Designing a minibinder against a Gfo/Idh/MocA family oxidoreductase

A tryptophan sat on a strand near the target's N terminus, in a greasy patch bordered by helices and charged side chains. The target was a Gfo/Idh/MocA family oxidoreductase from Bacillota, possibly just one domain of it, and the binder had 86 residues. Every structure and outcome here was computed, and none was measured.

The target sequence: MKKLNWGMLGTGWIAHEMGEALKRVNGEIYACCATSMESAEKYAEEFDVKNAYGSADEMFDDENIDIVYIATPHNSHYEFLMKALQSGKHVFCEKAITVNDTQLEEAVKLAKKRILLFVTA

The starting design: QLEREFSLSADGRTPESRRVQEEIRAIVEIFYEEEEERDPDSPQVRAYAATIEAFDVAAELDRPFNMFITVEEDEDGNFRFTFRDV

Predicted complex (target, then binder):
């Protein structure tokens, strides 16, 4: 079966934990991004990531990404959730996503309309 | 308050949706194991367990299920799932 191409949104501590989990399940960490290219490249070297991006917008333009993991600070969750869904990508956020009820309803409707999965735990 | 986390699943009828759910479930199992070892009484342990159970419930549905799953813990420690079609 074709592996899912993961995009890591953020390269800090949370992204490191997810990267280790993905390696344990033989997941493909296809892309990563950070606010600096240096941080993205360091993460890519550590986790053998094929495509490092210096911004989230550049990563979202990559058509080969199937699913995005949100590892950024809480105040950016809604923005990145909507951008990922708008770009046709599934979304996983390990921590409780920080959105209000109206924002959550919008995200769910978008995911349903595009037949995308949005998961938070 | 910490136990009112949202879990969302898309329509599981497509092969792609099923593959995504299976891979996320496997990852959440890893997070569950690690957090249980670190702090077995953590609310996050219960959140991971609830998410895993929600995936198992969704896998047994014979039709498109709601895009939105809310998990609550009752007074006996059992999980209740609310499915909402938006």

The binder's first helix lay across that tryptophan, target W6, reaching it with I24 and I27. A script chose mutations, and each variant was compared with the current lead, initially the starting design.

The first variant, E to D at position 16, I to L at position 27 and F to E at position 68, was predicted to be deleterious. No reliable pose emerged. Binder E16 had hydrogen-bonded to target H90, I27 had touched target W6, M18 and L22, and F68 had covered target L104 and V108. Putting a charge against those last two may have been costly, though no mutation was isolated.

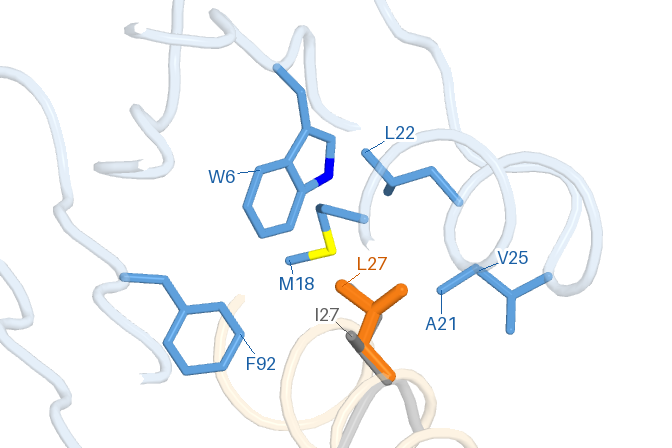
I to L at position 27 among target W6, M18, L22 and F92, with the old side chain gray, the new one orange and target residues blue. These views use one predicted model apiece and draw its polar contacts as dashes; some don't hold up in repeat predictions, and the text doesn't count them.

Next came L to I at position 8, E to V at position 23 and F to L at position 31, with a neutral predicted effect. The old residues had met target V119, L4 and the M18 patch, respectively. The binder now docked differently, and none of the replacements kept a lasting contact. The lead stayed.

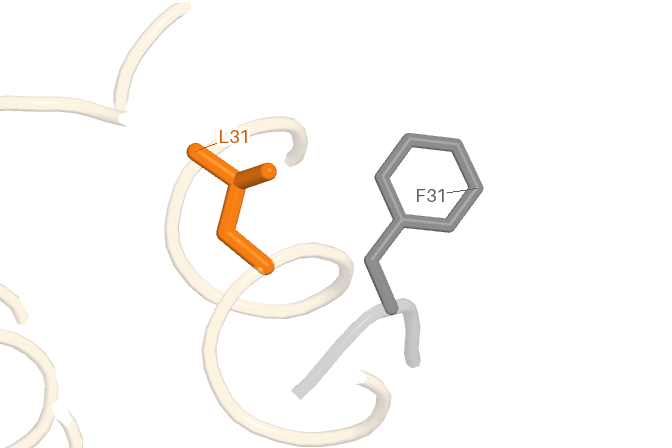
F to L at position 31, with the old binder overlaid on the new pose and no target residue near enough to show.

F to Y at position 6 was predicted to be neutral. The phenylalanine had only grazed target T120 and A121, and the tyrosine found no regular partner. The pose shifted, with binder V20 trading target L117 for I115, and the mutation was not kept.

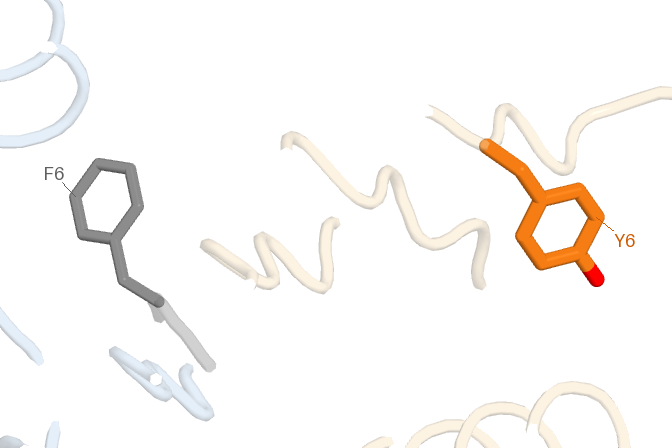
F to Y at position 6, with the old binder overlaid on the new pose and no target residue within drawing range.

For L to E at position 8, the prediction was also neutral. The leucine's contact with target V119 vanished, but in a shifted pose binder T51 reached V119 and L117, perhaps compensating. The lead was unchanged.

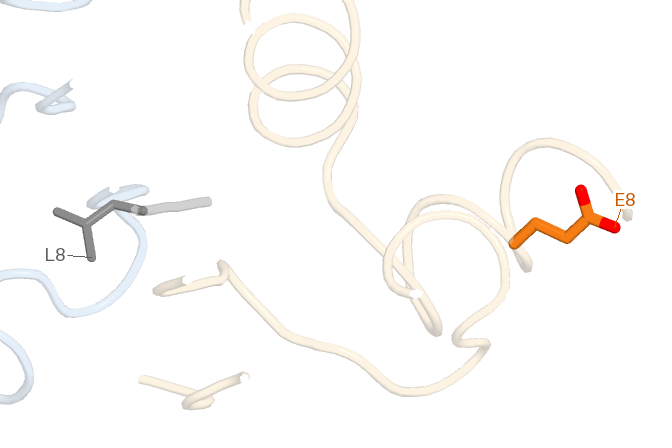
L to E at position 8, with the old binder overlaid on the new pose and no target residue near enough to show.

Together, F to T at position 6, F to V at position 31 and D to W at position 85 were predicted to be deleterious. The model could not place this binder reliably. The variant removed the ring lying against target M18, A21 and E94, and the acid forming a salt bridge with target K112. Either loss could have mattered.

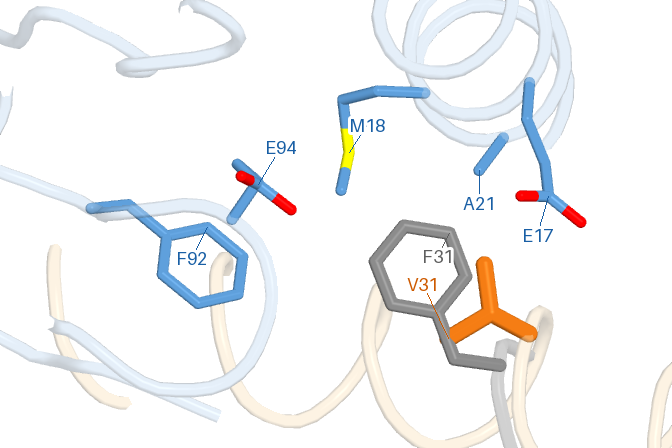
F to V at position 31, beside target M18, A21, F92 and E94.

V to F at position 20 was predicted to be deleterious. The valine had nestled among target L4, H90 and L117, whereas the phenylalanine variant had no dependable pose. A rigid ring was probably too bulky where the helix approached the target's strands.

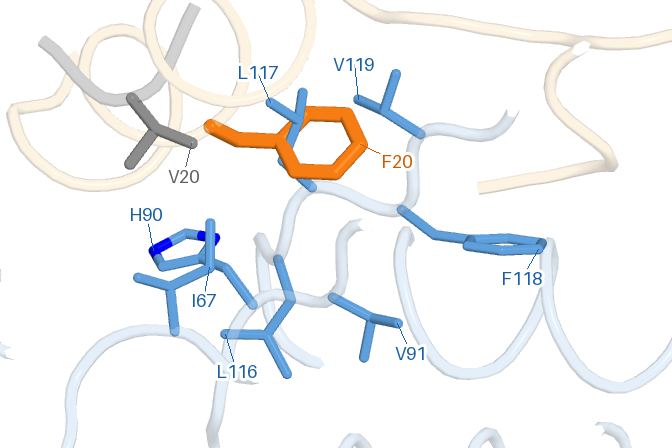
V to F at position 20, with the variant overlaid on the earlier pose near target I67, H90, L117 and V119.

The combination of L to V at position 8, T to S at position 14 and A to E at position 26 was predicted to be strongly deleterious. Its placement was uncertain. Binder L8 had touched target V119, T14 had lacked a partner, and A26 had brushed target V25. These few contacts did not explain so large a drop.

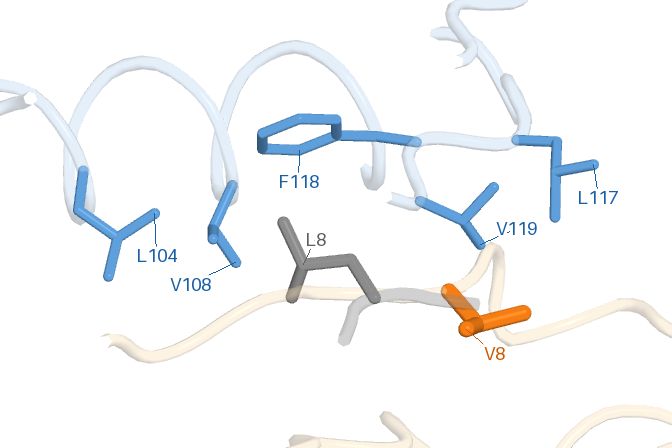
L to V at position 8, near target L117, F118 and V119.

I to M at position 30 gave a deleterious prediction. The isoleucine had rested against target A21 and R24, and with methionine no trustworthy pose remained. This spot may suit a compact, branched side chain better than a long, flexible one.

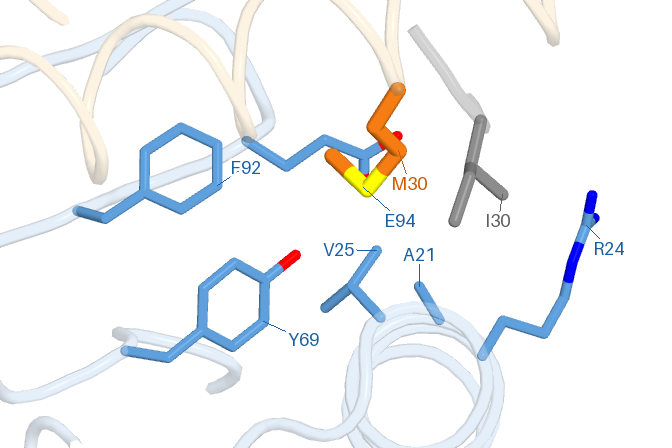
I to M at position 30, with the variant overlaid on the earlier pose near target A21, R24 and V25.

S to V at position 9, S to V at position 17 and D to E at position 76 were jointly predicted to be beneficial. Where serine had only skimmed target L117 and F118, binder V9 settled against target V108, A111 and F118. Binder V17 lightly met target H90, I115 and L117, while E76 stayed clear. Contacts with target E94 lapsed. Valine suits both a strand and a greasy surface, making V9 a plausible but unproven contributor. This variant became the current lead.

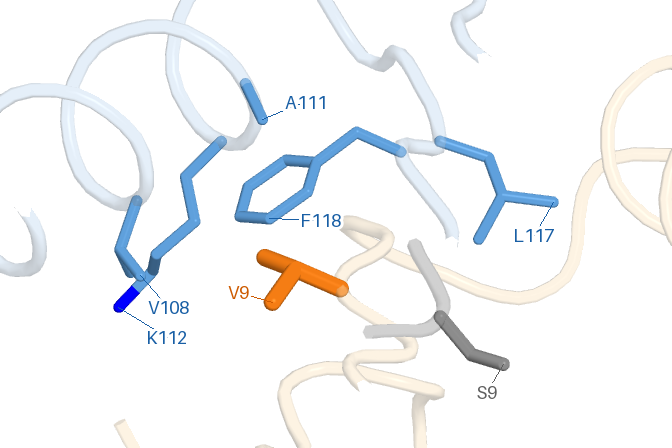
S to V at position 9, beside target V108, A111, L117 and F118.

With E to P at position 3, F to I at position 6 and I to V at position 30, the predicted effect was beneficial. Position 3 remained off the interface, position 6 moved from target V119 to A121, and V30 kept target A21 and R24 while releasing V25. Binder S7 gained backbone and side-chain hydrogen bonds with target T120, suggesting better strand pairing, though no single mutation could be credited. All three were carried forward.

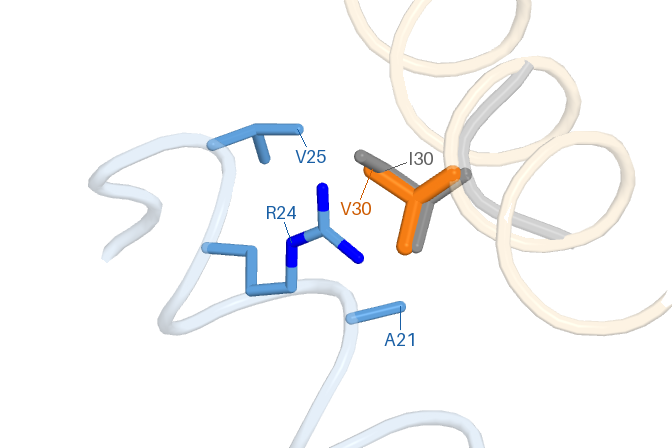
I to V at position 30, next to target A21, R24 and V25.

V to A at position 20 was predicted to be beneficial. Alanine retained target H90 but gave up L4 and L117. Binder E23 gained a hydrogen bond to the backbone of target L4, while binder R19 lost its bond to that of target K2. Taken with the phenylalanine variant, this suggested that a small residue let the helix seat better. It became the current lead.

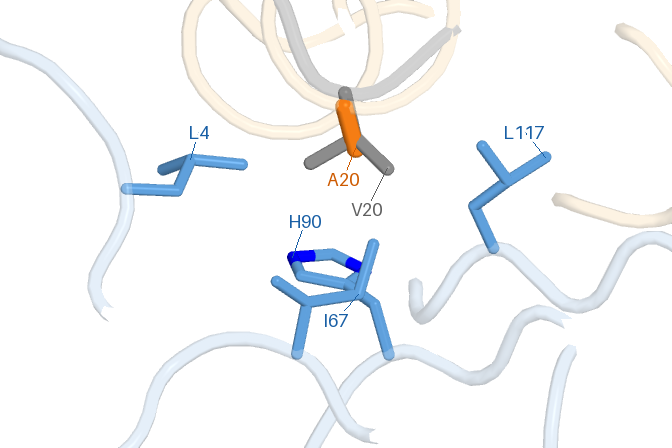
V to A at position 20, among target L4, I67, H90 and L117.

A variant with S to A at position 7, I to L at position 27 and F to Y at position 68 was predicted to be strongly deleterious. In a different pose, position 7 lost its bonds to target T120, and position 27 left target W6, M18 and L22. Binder Y68 kept target V108 but exchanged L104 for F118 and T120. Blame could not be apportioned, and the lead stood.

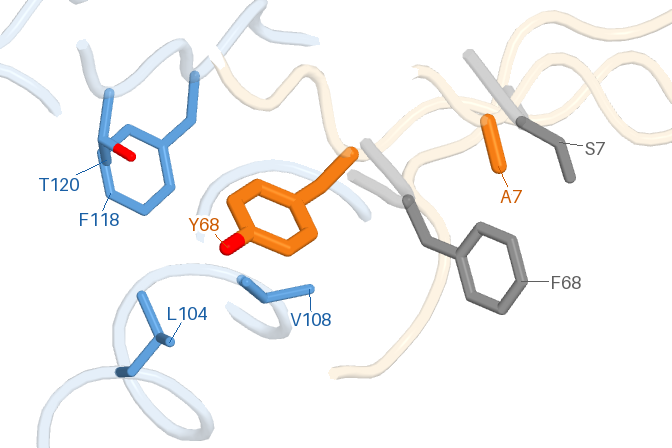
F to Y at position 68 and S to A at position 7, with the old binder overlaid on the new pose near target L104, V108, F118 and T120.

On its own, F to L at position 31 was predicted to be strongly deleterious. Leucine kept target A21 and reached F92 but lost M18 and E94, and binder S7 lost its side-chain bond to target T120. The broad ring probably helped hold this pose. The earlier neutral variant containing this mutation had docked another way.

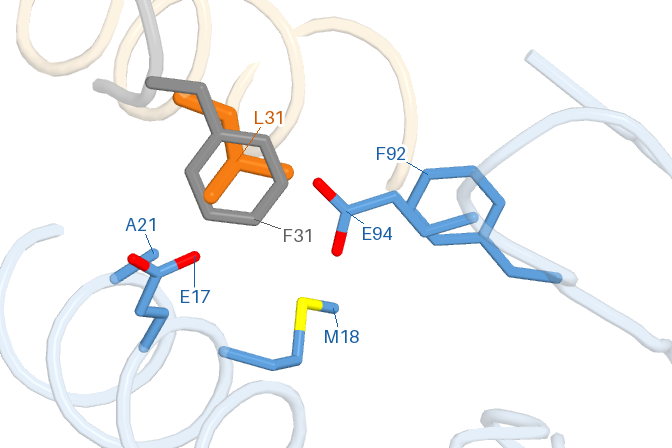
F to L at position 31, beside target M18, A21, F92 and E94.

The prediction for E to Q at position 5, V to L at position 17 and A to I at position 26 was strongly deleterious. Their respective contacts with target T120, I115 and V25 disappeared as the pose shifted, as did the bonds between binder S7 and target T120. Larger side chains at 17 or 26 may have displaced the helix, but neither was tested alone.

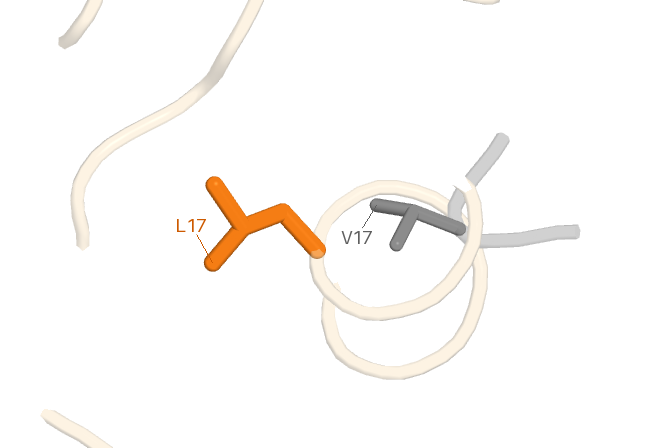
V to L at position 17, with the old binder overlaid on the new pose and no target residue within drawing range.

I to V at position 24 was predicted to be deleterious. Valine still touched target W6, F92 and V119 but no longer reached I67. Being one carbon shorter, it probably left this hydrophobic pocket underfilled.

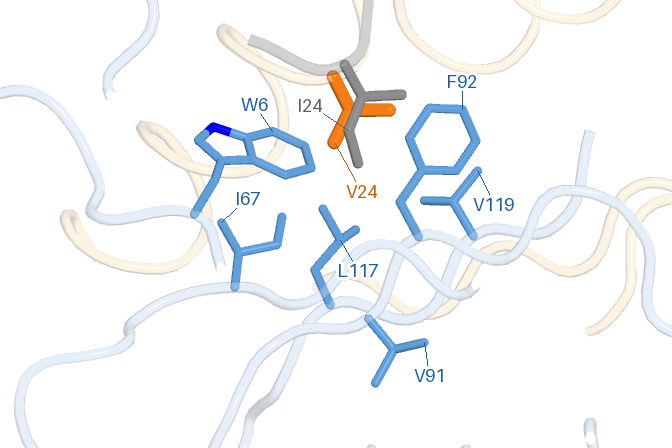
I to V at position 24, among target W6, I67, F92 and V119.

A to Y at position 10 was predicted to be deleterious. Tyrosine touched target L117, just as alanine had. Binder V9 picked up target A111, and binder D11 lost target K112. The ring found no new partner, but the contacts offered no clear explanation.

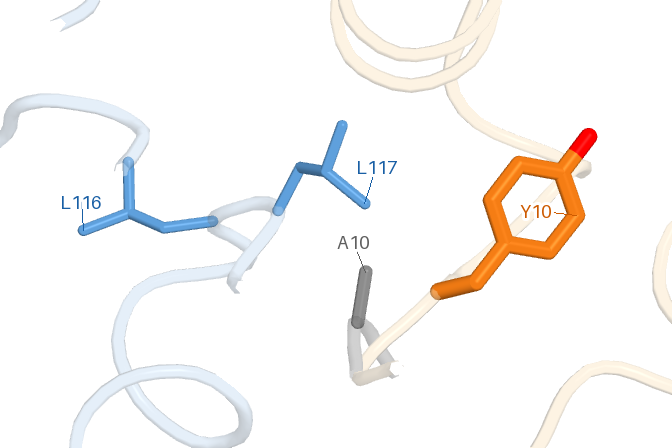
A to Y at position 10, next to target L116 and L117.

The best design overall was the lead that introduced A20, which also carried P3, I6, V9, V17, V30 and E76. It was predicted to be far better than the start, with a confidently modelled interface.

The final sequence: QLPREISLVADGRTPEVRRAQEEIRAIVEVFYEEEEERDPDSPQVRAYAATIEAFDVAAELDRPFNMFITVEEDEEGNFRFTFRDV

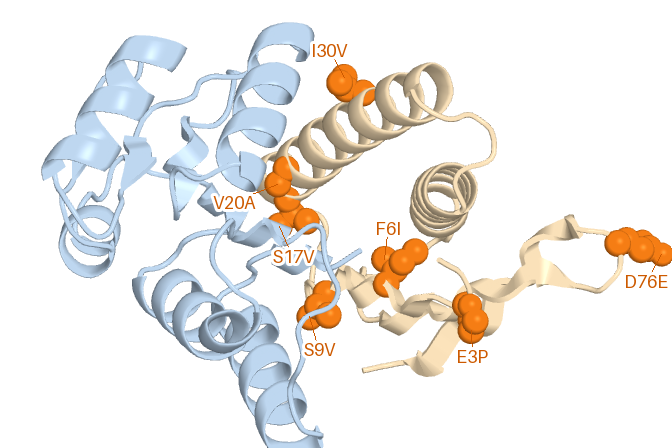
The final complex, with the target pale blue, the binder pale orange and side chains that differ from the start as orange spheres.

So what did this target want? The predictions favored a helix filling the hydrophobic patch around target W6, with isoleucine at binder position 24 and phenylalanine at 31, each supported by a single mutation. They favored alanine at 20, facing target H90, and a compact, branched residue at 30. Binder I27 against target W6, M18 and L22, and F68 against target L104 and V108, also belonged to this interface, though they were only changed in combinations.

Alongside the helix, the best models paired a binder strand with the target's last strand, through S7 at target T120 and a hydrophobic V9 at target F118. At the rim, acidic binder E33 and E34 formed salt bridges with target R24. The predictions argued against bulk at 10 or 20, methionine at 30, smaller side chains at 24 or 31, and changes that disturbed the strand pairing.